Engineer: One lysine on a loop of this target has both antibody chains gathered around it. The protein is a DUF4288 domain-containing protein from Streptomyces.

Target: MSEIRRDEWVGMTKSARRYEPFWESVRVAEAQGRPVMHVVKVGKFIMQASTDIELAKLFAEHQIFDQDEVGEFDWVPDEFEVLHLRFKNTRTGEWESTIQSISTVPALPDVPK

Starting antibody Fv: VH: EVKLEESGGGLVQPGGSLKLSCAASGFTNRIRLISWVRQTPDKRLELVAATILLINLTYYPDSVKGRFTISRDRAKNTLYLQMSSLKSEDTAMYYCTRTQDRNLNGIDYWGQGTLVTVSA VL: DIVMTQSQKFMSTSVGDRVTVTCKASQNVNKYVAWYQQKPGQSPKGLIYSASTRFSGVPDRFIGSGSGTDFTLTISNVQSGDLAEYFCQQDATWNQTFGAGTKLELK

A model of the two together, with the target as the first chain:
Amino acid sequence: MSEIRRDEWVGMTKSARRYEPFWESVRVAEAQGRPVMHVVKVGKFIMQASTDIELAKLFAEHQIFDQDEVGEFDWVPDEFEVLHLRFKNTRTGEWESTIQSISTVPALPDVPK
Amino acid sequence: EVKLEESGGGLVQPGGSLKLSCAASGFTNRIRLISWVRQTPDKRLELVAATILLINLTYYPDSVKGRFTISRDRAKNTLYLQMSSLKSEDTAMYYCTRTQDRNLNGIDYWGQGTLVTVSA
Amino acid sequence: DIVMTQSQKFMSTSVGDRVTVTCKASQNVNKYVAWYQQKPGQSPKGLIYSASTRFSGVPDRFIGSGSGTDFTLTISNVQSGDLAEYFCQQDATWNQTFGAGTKLELK
């Protein structure tokens, strides 16, 4: 499949439709060899960004306050390729979701405002 | 089942100090925003401190920055608001609050409040 | 700071009426507005978050609307228990700010 069809977005949530043009911009930047940014968020708030995905992940993981219950980390993509941070609770053995995420966006445009 | 109980309010002179407590029970707060919101006698609501327990993130508005400090006792599941250099403008009902969801949208729980009066 | 302006301090209404409380943000806050109800001697209680989503247990007659800078809380079929003070809040920033309140009174 050479392109995503517009009708594949029918039935998407209002939030998911809002990201459609964003994904096209990332695809264009990558095809042109332009850098992308990995944006670390806490809930709705942007905290940090990096061109290095591993530094972005490390930043988000480092935000987790050291507690007896926080074990290994995992990054789980959603249907829009947003990565969601979770950790393994060492007391229960269960994975717990956090509110930290990483979104990938094109680097800032060359034209200043 | 979710409970936030404030305590430690009272009468204090200008320039004085007071430590408020917010005891939490019936939930985990590792991923939620916990805030102190005050209501002054004219009914205005104002954020005075906010924290997310899991990520060691704390915010203070300029009106109290340097005078108010959040601290916590993880063993007791209790947050503290240390208030110093108190002014008459700090007179208010102080609420401990929690946000509703993982996007930090909306306050879904307000404690009953503790009254702080700063008067000579 | 983002200033949230509720231009009406008082609004008179009757049981059964439809009333609209307004709130204007000094800059774009997207959908990040919440509404709270406070009755005398009580703590505030959440009604609406994210401009239009009701908190659990809030009746359908409370309707939030708006985005950007202009927001409304509409109460249809006003009941005597709805006579309270209503506050808007932006939570688009870490420095969350509140409107000064609108008191809904019986006509």
């Amino acid at each position: 499949m050479s392109e995503i069809r517009r009708d594949e977005w029918v039935g998407m949530t209002k939030s998911a439709r809002r990201y459609e043009p964003f994904w096209e911009s990332v695809r264009v930047a990558e095809a042109q060899g332009r850098p992308v940014m990995h944006v670390v968020k806490v809930g709705k708030f942007i905290m940090q960004a990096s061109t290095d995905i591993e530094l972005a992940k490390l930043f988000a993981e480092h935000q987790i306050f050291d507690q007896d219950e926080v074990g290994e980390f995992d990054w789980v993509p959603d249907e829009f390729e947003v990565l969601h941070l979770r950790f393994k609770n060492t007391r229960t053995g269960e994975w717990e979701s956090t509110i930290q995420s990483i979104s990938t966006v094109p680097a800032l445009p060359d034209v200043p405002k | 089942e979710v409970k936030l109980e404030e305590s430690g309010g009272g009468l204090v002179q200008p320039g004085g100090s007071l430590k408020l407590s917010c005891a939490a029970s019936g939930f985990t707060n590792r991923i939620r925003l916990i805030s102190w919101v005050r209501q002054t006698p004219d009914k205005r609501l104002e954020l005075v401190a906010a924290t997310i327990l899991l990520i060691n993130l704390t915010y203070y508005p300029d009106s109290v920055k340097g005078r108010f400090t959040i601290s916590r006792d993880r063993a007791k599941n209790t947050l503290y608001l240390q208030m110093s250099s108190l002014k008459s403008e700090d007179t208010a009902m102080y609420y401990c609050t929690r946000t509703q969801d993982r996007n930090l949208n909306g306050i879904d729980y307000w404690g009953q409040g503790t009254l702080v009066t700063v008067s000579a | 700071d983002i200033v949230m302006t509720q231009s009406q301090k008082f609004m008179s209404t009757s049981v059964g009426d439809r009333v609209t409380v307004t709130c204007k943000a000094s800059q774009n806050v997207n959908k990040y507005v919440a509404w709270y109800q406070q009755k005398p001697g009580q703590s505030p209680k959440g009604l609406i978050y994210s401009a239009s989503t009701r908190f659990s247990g809030v009746p359908d007659r409370f309707i939030g609307s708006g985005s950007g800078t202009d927001f409304t809380l509409t109460i249809s079929n006003v009941q005597s228990g709805d006579l309270a003070e209503y506050f808007c809040q932006q939570d688009a920033t870490w420095n969350q700010t509140f409107g000064a309140g609108t008191k809904l009174e019986l006509k």

What holds them together?

Analyst: Every structure and binding outcome here is computed, not measured. Numbering is sequential along each chain, and residues without a VH or VL label are the target's. That lysine, Lys44, hydrogen-bonds with VH Leu104, VH Asn105 and VL Asp91. Nearby, greasy VH side chains cover Val42, Ile64 and Ile99.

Engineer: The first round is VH Leu53Gly with VL Tyr32Trp/Asp91Ser. VH Leu53 grazes Gln67, VL Tyr32 rests against Lys44, and VL Asp91 bonds to that lysine through its backbone.

Analyst: The set is predicted to impair binding. No reliable pose emerges, so disturbance around Lys44 is only a guess.

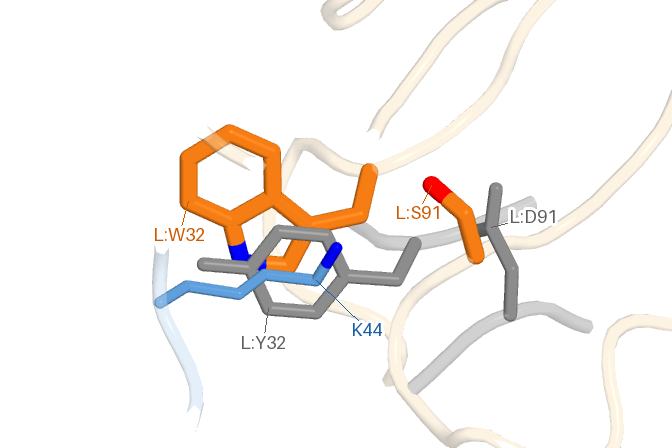
VL Tyr32Trp/Asp91Ser near Lys44, with old side chains gray, new ones orange and target residues blue. These views use one predicted model apiece and draw its polar contacts as dashes; the text counts only contacts that most of the models share.

Engineer: What about VL Trp94Tyr alone? That CDR-L3 tryptophan lies against Phe45.

Analyst: The modelled interface is about as good as before. Tyrosine also meets Phe45, suggesting either ring serves, although the salt bridge from VH Arg30 to Glu96 disappears. The tryptophan stays.

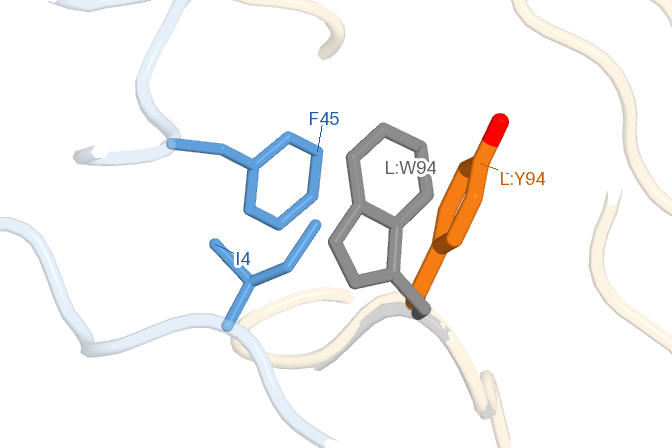
VL Trp94Tyr with Ile4 and Phe45, the old binder overlaid on the new pose.

Engineer: And VH Arg30Tyr, replacing the CDR-H1 arginine that pairs with Glu96?

Analyst: Predicted binding holds level. In a shifted pose, tyrosine hydrogen-bonds to Glu96 and leans on Phe87, perhaps making up for the salt bridge. The edit is not kept.

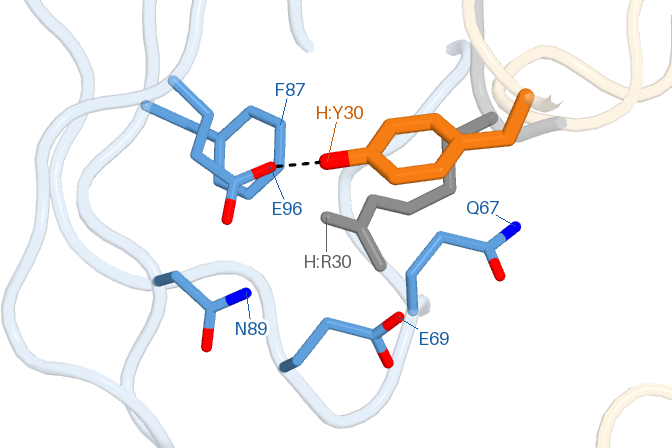
VH Arg30Tyr among Glu69, Phe87 and Glu96.

Engineer: Next is VH Arg30Asn/Ile31Val with VL Lys31Asp. Besides that salt bridge, this involves VH Ile31 against Thr98 and Ile99, and VL Lys31 near the like-charged Arg18.

Analyst: Again predicted binding hardly changes, and the starting sequence remains the working design. The pose moves, asparagine finds no lasting partner, valine keeps Ile99, and aspartate brushes Lys14. Relief of repulsion might offset the lost contacts.

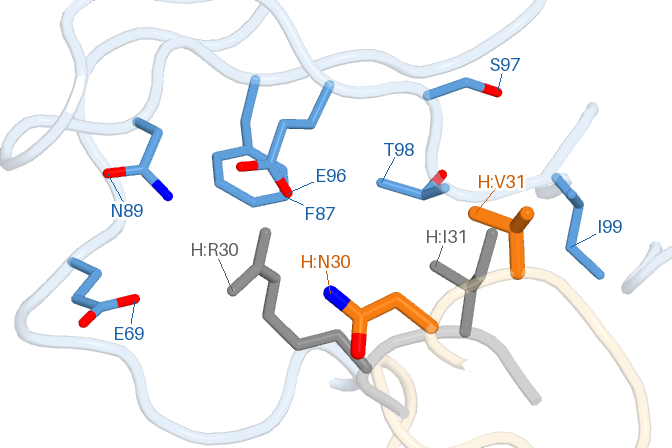
VH Arg30Asn/Ile31Val near Glu96, Thr98 and Ile99.

Engineer: How does VH Leu54Ala/Asn56Gly fare in CDR-H2? The leucine covers Ile64 and Thr98, while the asparagine skims Gln63 and Phe65.

Analyst: The modelled interface neither improves nor deteriorates, and the pair is dropped. Alanine retains only Thr98, and glycine has no stable contact. As the binder moves, VH Arg32 reaches Ile99 and VH Ile52 reaches Val42, possibly compensating for losses there and at VH Arg30 and VH Arg102.

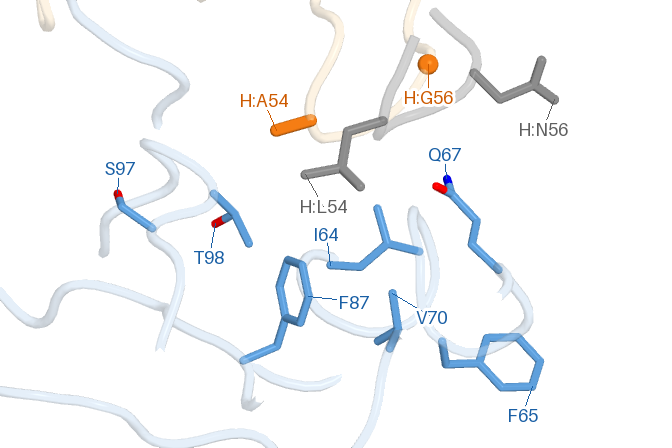
VH Leu54Ala/Asn56Gly near Ile64, Phe65 and Thr98.

Engineer: Now VH Asn56Gly comes with VL Ala92Asp. Both old residues sit at the fringe, the asparagine by Gln63 and Phe65, the alanine by Lys44 and Phe45.

Analyst: This pair is predicted to improve binding and enters the working design. The pose shifts, yet glycine makes no lasting contact and aspartate only grazes the same neighbours, so their contacts don't explain the gain. Glycine may ease the loop's turn, or the acid may suit the nearby lysine.

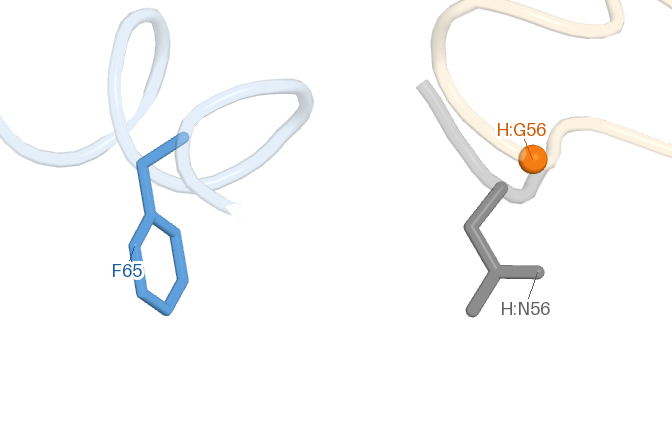
VH Asn56Gly beside Phe65.

Engineer: Then comes VH Arg30Lys/Arg102Lys/Leu104Ile. VH Arg30 now just brushes Glu69 and Phe87, and VH Arg102 lies on Ile99. VH Leu104, in CDR-H3, nestles among Val42, Gly43, Phe45 and Ile99, its backbone bonded to Lys44.

Analyst: Predicted binding is severely impaired, with no trustworthy pose to inspect. Isoleucine branches closer to the backbone than leucine and might fit that hollow poorly, but either lysine could contribute.

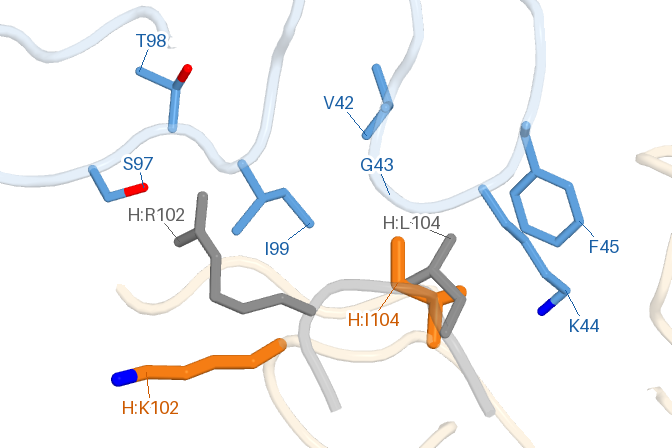
VH Arg102Lys/Leu104Ile near Val42, Lys44, Phe45 and Ile99.

Engineer: What of VH Arg102Ala with VL Asn28Asp/Asp91Ser? The arginine contacts Ile99, the asparagine has no regular partner, and the aspartate's backbone bonds to Lys44.

Analyst: The modelled interface deteriorates. Alanine touches Val42 and Ile99, the new aspartate skims Arg17, and serine keeps the backbone bond. In the altered pose VH Asn103 bonds to the backbone of Lys44, but VH Leu104 and VH Asn105 lose their bonds to that residue, which may be the cost.

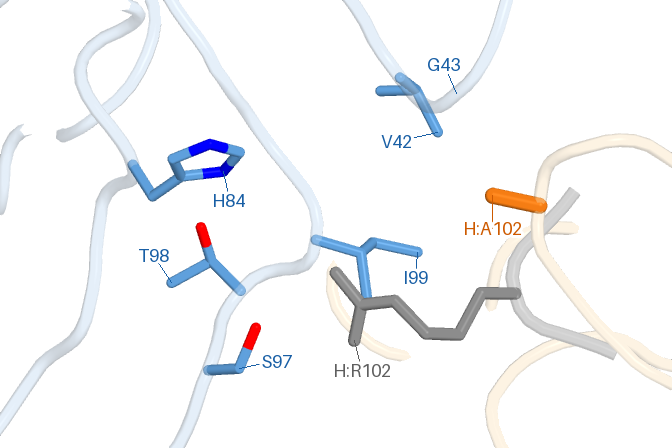
VH Arg102Ala near Val42 and Ile99.

Engineer: Take VH Leu104His with VL Tyr32Asp/Asp91Gln. All three old residues engage Lys44, and the leucine also fills its hydrophobic hollow.

Analyst: Together they are predicted to impair binding greatly. The new aspartate forms salt bridges with Arg18 and Lys44, and glutamine preserves the backbone bond, but histidine retains only Phe45. Added charge pairs apparently cannot replace the packing of leucine and tyrosine.

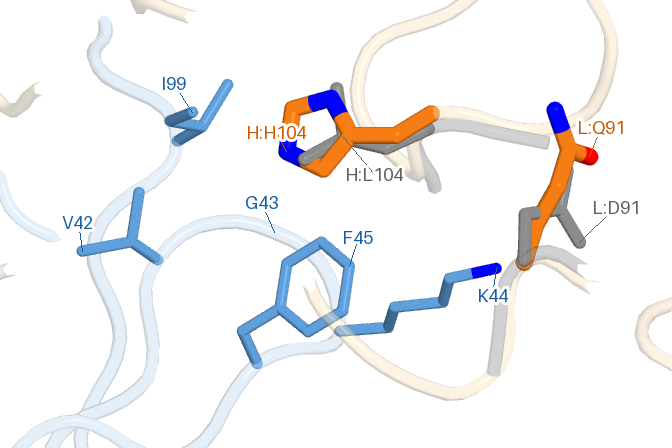
VH Leu104His and VL Asp91Gln around Val42, Lys44 and Phe45, the old binder overlaid on the new pose.

Engineer: And VH Ile31Val/Arg32His/Asn103Asp? The isoleucine lightly touches Ser97 and Ile99, the arginine holds nothing consistently, and the asparagine skims Gly43 and Lys44.

Analyst: The modelled interface improves, and all three join the working design. Valine stays peripheral and histidine unengaged, while aspartate hydrogen-bonds with Lys44, including backbone to backbone. The pose adjusts, bringing VH Arg30 onto Phe87 and giving VH Leu54 a backbone bond with Asp66. An acid plausibly suits this basic patch, though no edit can be credited alone.

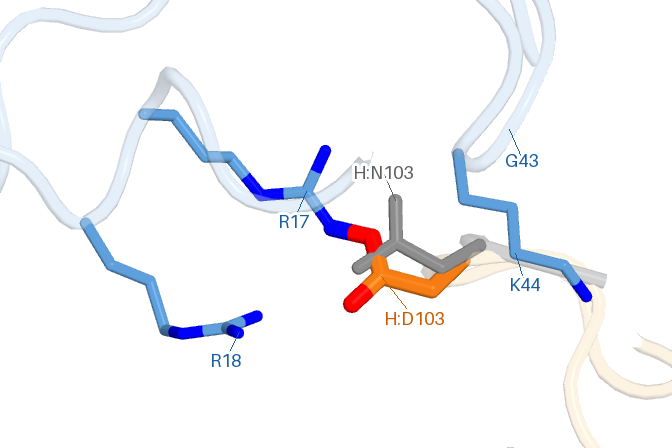
VH Asn103Asp near Arg18, Gly43 and Lys44, the old binder overlaid on the new pose.

Engineer: Next, VH Thr58Leu with VL Lys31Leu. The threonine grazes Ile4, and the lysine has no fixed partner in this pose.

Analyst: Predicted binding is essentially unchanged, so neither is adopted. VL Tyr32 gains a hydrogen bond to Glu20 as the pose moves, but neither leucine settles on the target, probably leaving them little to contribute.

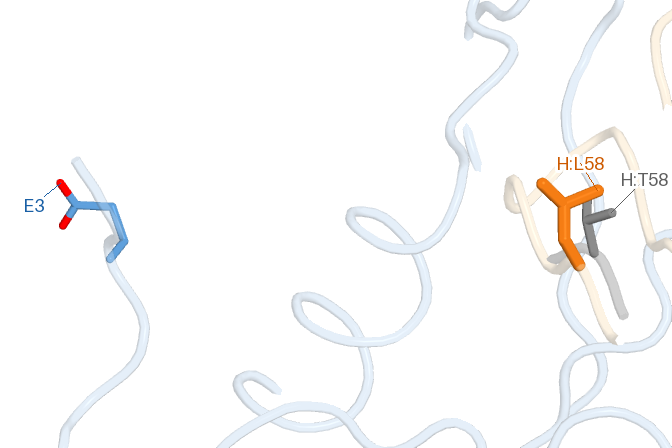
VH Thr58Leu near Glu3.

Engineer: What happens with VH Ile52Phe/Leu54Phe/Asp101Ser? VH Ile52 presses on Ile99, which VH Asp101 brushes. VH Leu54 sits among Ile64, Phe87 and Thr98, pairing its backbone with Phe65 and Asp66.

Analyst: The prediction is for much poorer binding, and no dependable pose appears. The rings may overcrowd a surface fitted by smaller side chains, but that is conjecture.

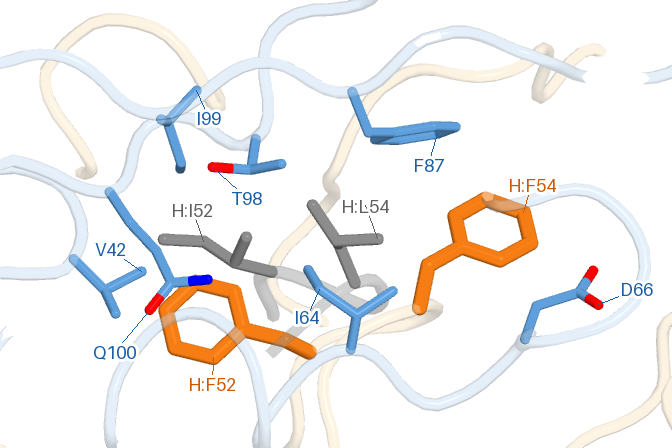
VH Ile52Phe/Leu54Phe near Ile64, Phe87, Thr98 and Ile99.

Engineer: Consider VH Tyr59Gln with VL Asp92Tyr. The old tyrosine has no persistent contact, and the aspartate skims Lys44 and Phe45.

Analyst: These are predicted to impair binding. Glutamine reaches Lys14, and the new tyrosine lies against Arg17 and Arg18, pairing backbones with the latter. However, the binder shifts, VH Arg30 trades Asp68 and Phe87 for Glu69, and VH Leu54 loses its Asp66 bond. The new contacts seem to come at the expense of better ones.

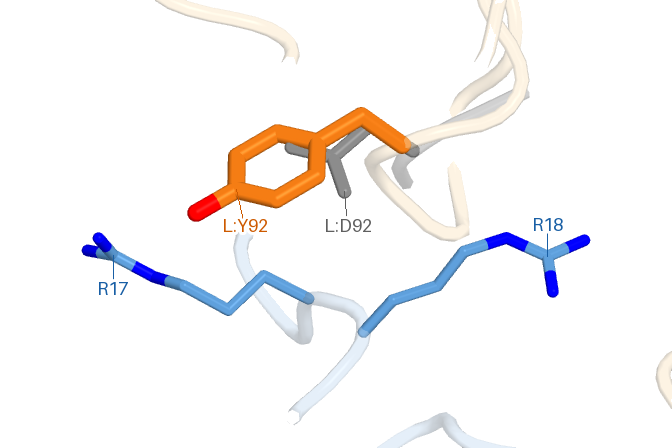
VL Asp92Tyr by Arg17 and Arg18, the old binder overlaid on the new pose.

Engineer: How about VH Gly56Pro with VL Asp91Tyr/Thr93Ser? Glycine grazes Phe65, aspartate has its backbone bond to Lys44, and threonine lacks a stable contact.

Analyst: The modelled interface deteriorates sharply. Proline rests on Phe65, tyrosine keeps the backbone bond, and serine brushes Lys44 and Phe45. But the pose changes, and VH Arg30 lets go of Asp66, Asp68 and Phe87. Proline's rigidity or tyrosine's bulk could be responsible.

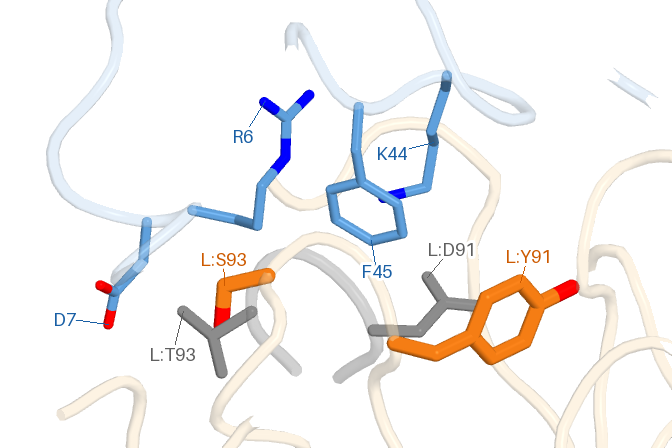
VL Asp91Tyr/Thr93Ser near Lys44 and Phe45.

Engineer: Now VH Leu54Ile/Ile55His. The leucine has its packing and backbone bonds, and the isoleucine contacts Val42 and Gln63.

Analyst: Binding is predicted to be badly impaired. The new isoleucine touches Ile64, Gln67 and Phe87 but lacks the backbone pairing, while histidine moves to Ile64 and Gln100. VH Arg30 and VH Arg72 both lose salt bridges to Asp66. Altered branching or a polar ring may unseat the loop.

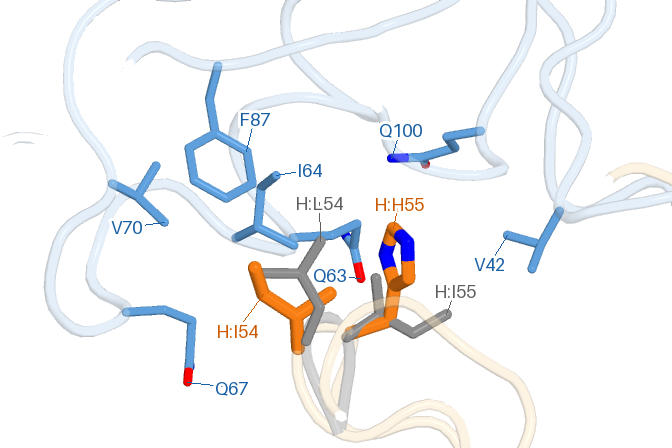
VH Leu54Ile/Ile55His among Val42, Gln63, Ile64 and Phe87.

Engineer: And VH Ile55Leu by itself, at that same contact with Val42 and Gln63?

Analyst: The modelled interface improves, and the working design takes the edit. Leucine keeps both partners and adds Ile64 and Gln100. Branching farther from the backbone probably lets it fill this spot more fully while staying nonpolar.

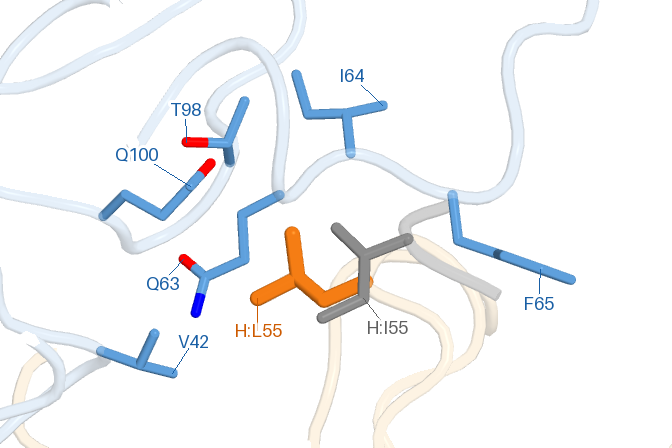
VH Ile55Leu among Val42, Gln63, Ile64 and Gln100.

Engineer: What about VH Leu54Ala/Thr58Ser/Arg102Lys? The leucine still lies on Ile64, Phe87 and Thr98, bonded to Phe65 and Asp66. The threonine skims Ile4 and Arg6, and the arginine skims Gly43.

Analyst: This set is predicted to impair binding heavily. Alanine keeps only the Phe65 backbone bond, serine's backbone bonds to Trp9, and lysine has no lasting partner. VH Arg30 also leaves Asp68 and Phe87. Alanine was tolerated earlier alongside a different edit, so the leucine may matter more in this pose, or the other edits may share the blame.

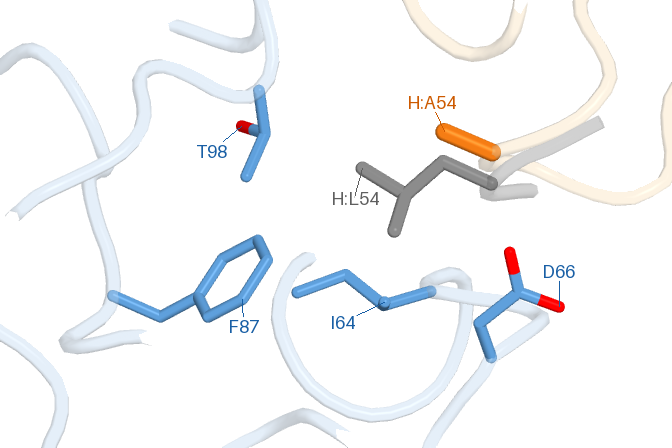
VH Leu54Ala near Ile64, Asp66, Phe87 and Thr98.

Engineer: Which design comes out best overall?

Analyst: The one carrying VH Ile31Val/Arg32His/Ile55Leu/Asn56Gly/Asn103Asp and VL Ala92Asp. It is predicted to bind far better than the start, with a confidently modelled interface.

Final sequence: VH: EVKLEESGGGLVQPGGSLKLSCAASGFTNRVHLISWVRQTPDKRLELVAATILLLGLTYYPDSVKGRFTISRDRAKNTLYLQMSSLKSEDTAMYYCTRTQDRDLNGIDYWGQGTLVTVSA VL: DIVMTQSQKFMSTSVGDRVTVTCKASQNVNKYVAWYQQKPGQSPKGLIYSASTRFSGVPDRFIGSGSGTDFTLTISNVQSGDLAEYFCQQDDTWNQTFGAGTKLELK

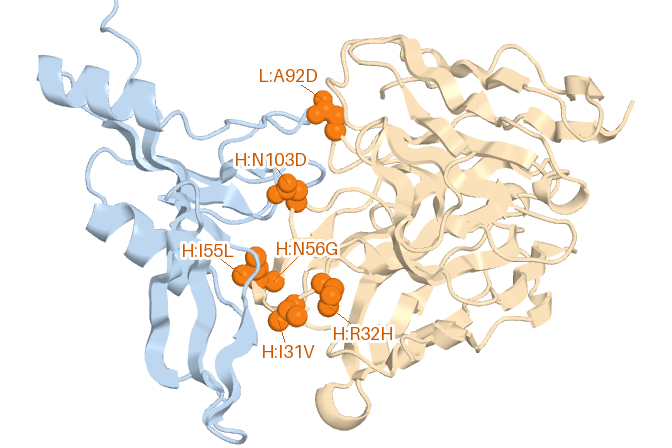
The whole final complex, target pale blue and binder pale orange, with side chains that differ from the start as orange spheres.

Engineer: So what does this target want from a binder?

Analyst: The predictions favor leucines on its hydrophobic surface: VH Leu104 among Val42, Phe45 and Ile99, VH Leu54 on Ile64, Phe87 and Thr98, and VH Leu55 between Val42 and Ile64. Only the last is supported by an isolated edit. An aromatic ring at VL position 94 covers Phe45.

They also favor complementary charges around that core. VH Asp103 pairs with Arg18, while VH Arg30 and the framework residues VH Arg72 and VH Arg74 meet the acidic stretch around Asp66. Lys44 takes hydrogen bonds from CDR-H3 and the backbone of VL Asp91, with VL Tyr32 alongside.

The predictions discourage reshaping VH Leu104 or, in the later pose, VH Leu54, as well as proline at VH position 56 and replacing VL Asp91, though all these were tried only in combinations. Extra salt bridges or fringe contacts bring no predicted benefit when the central packing and backbone bonds give way.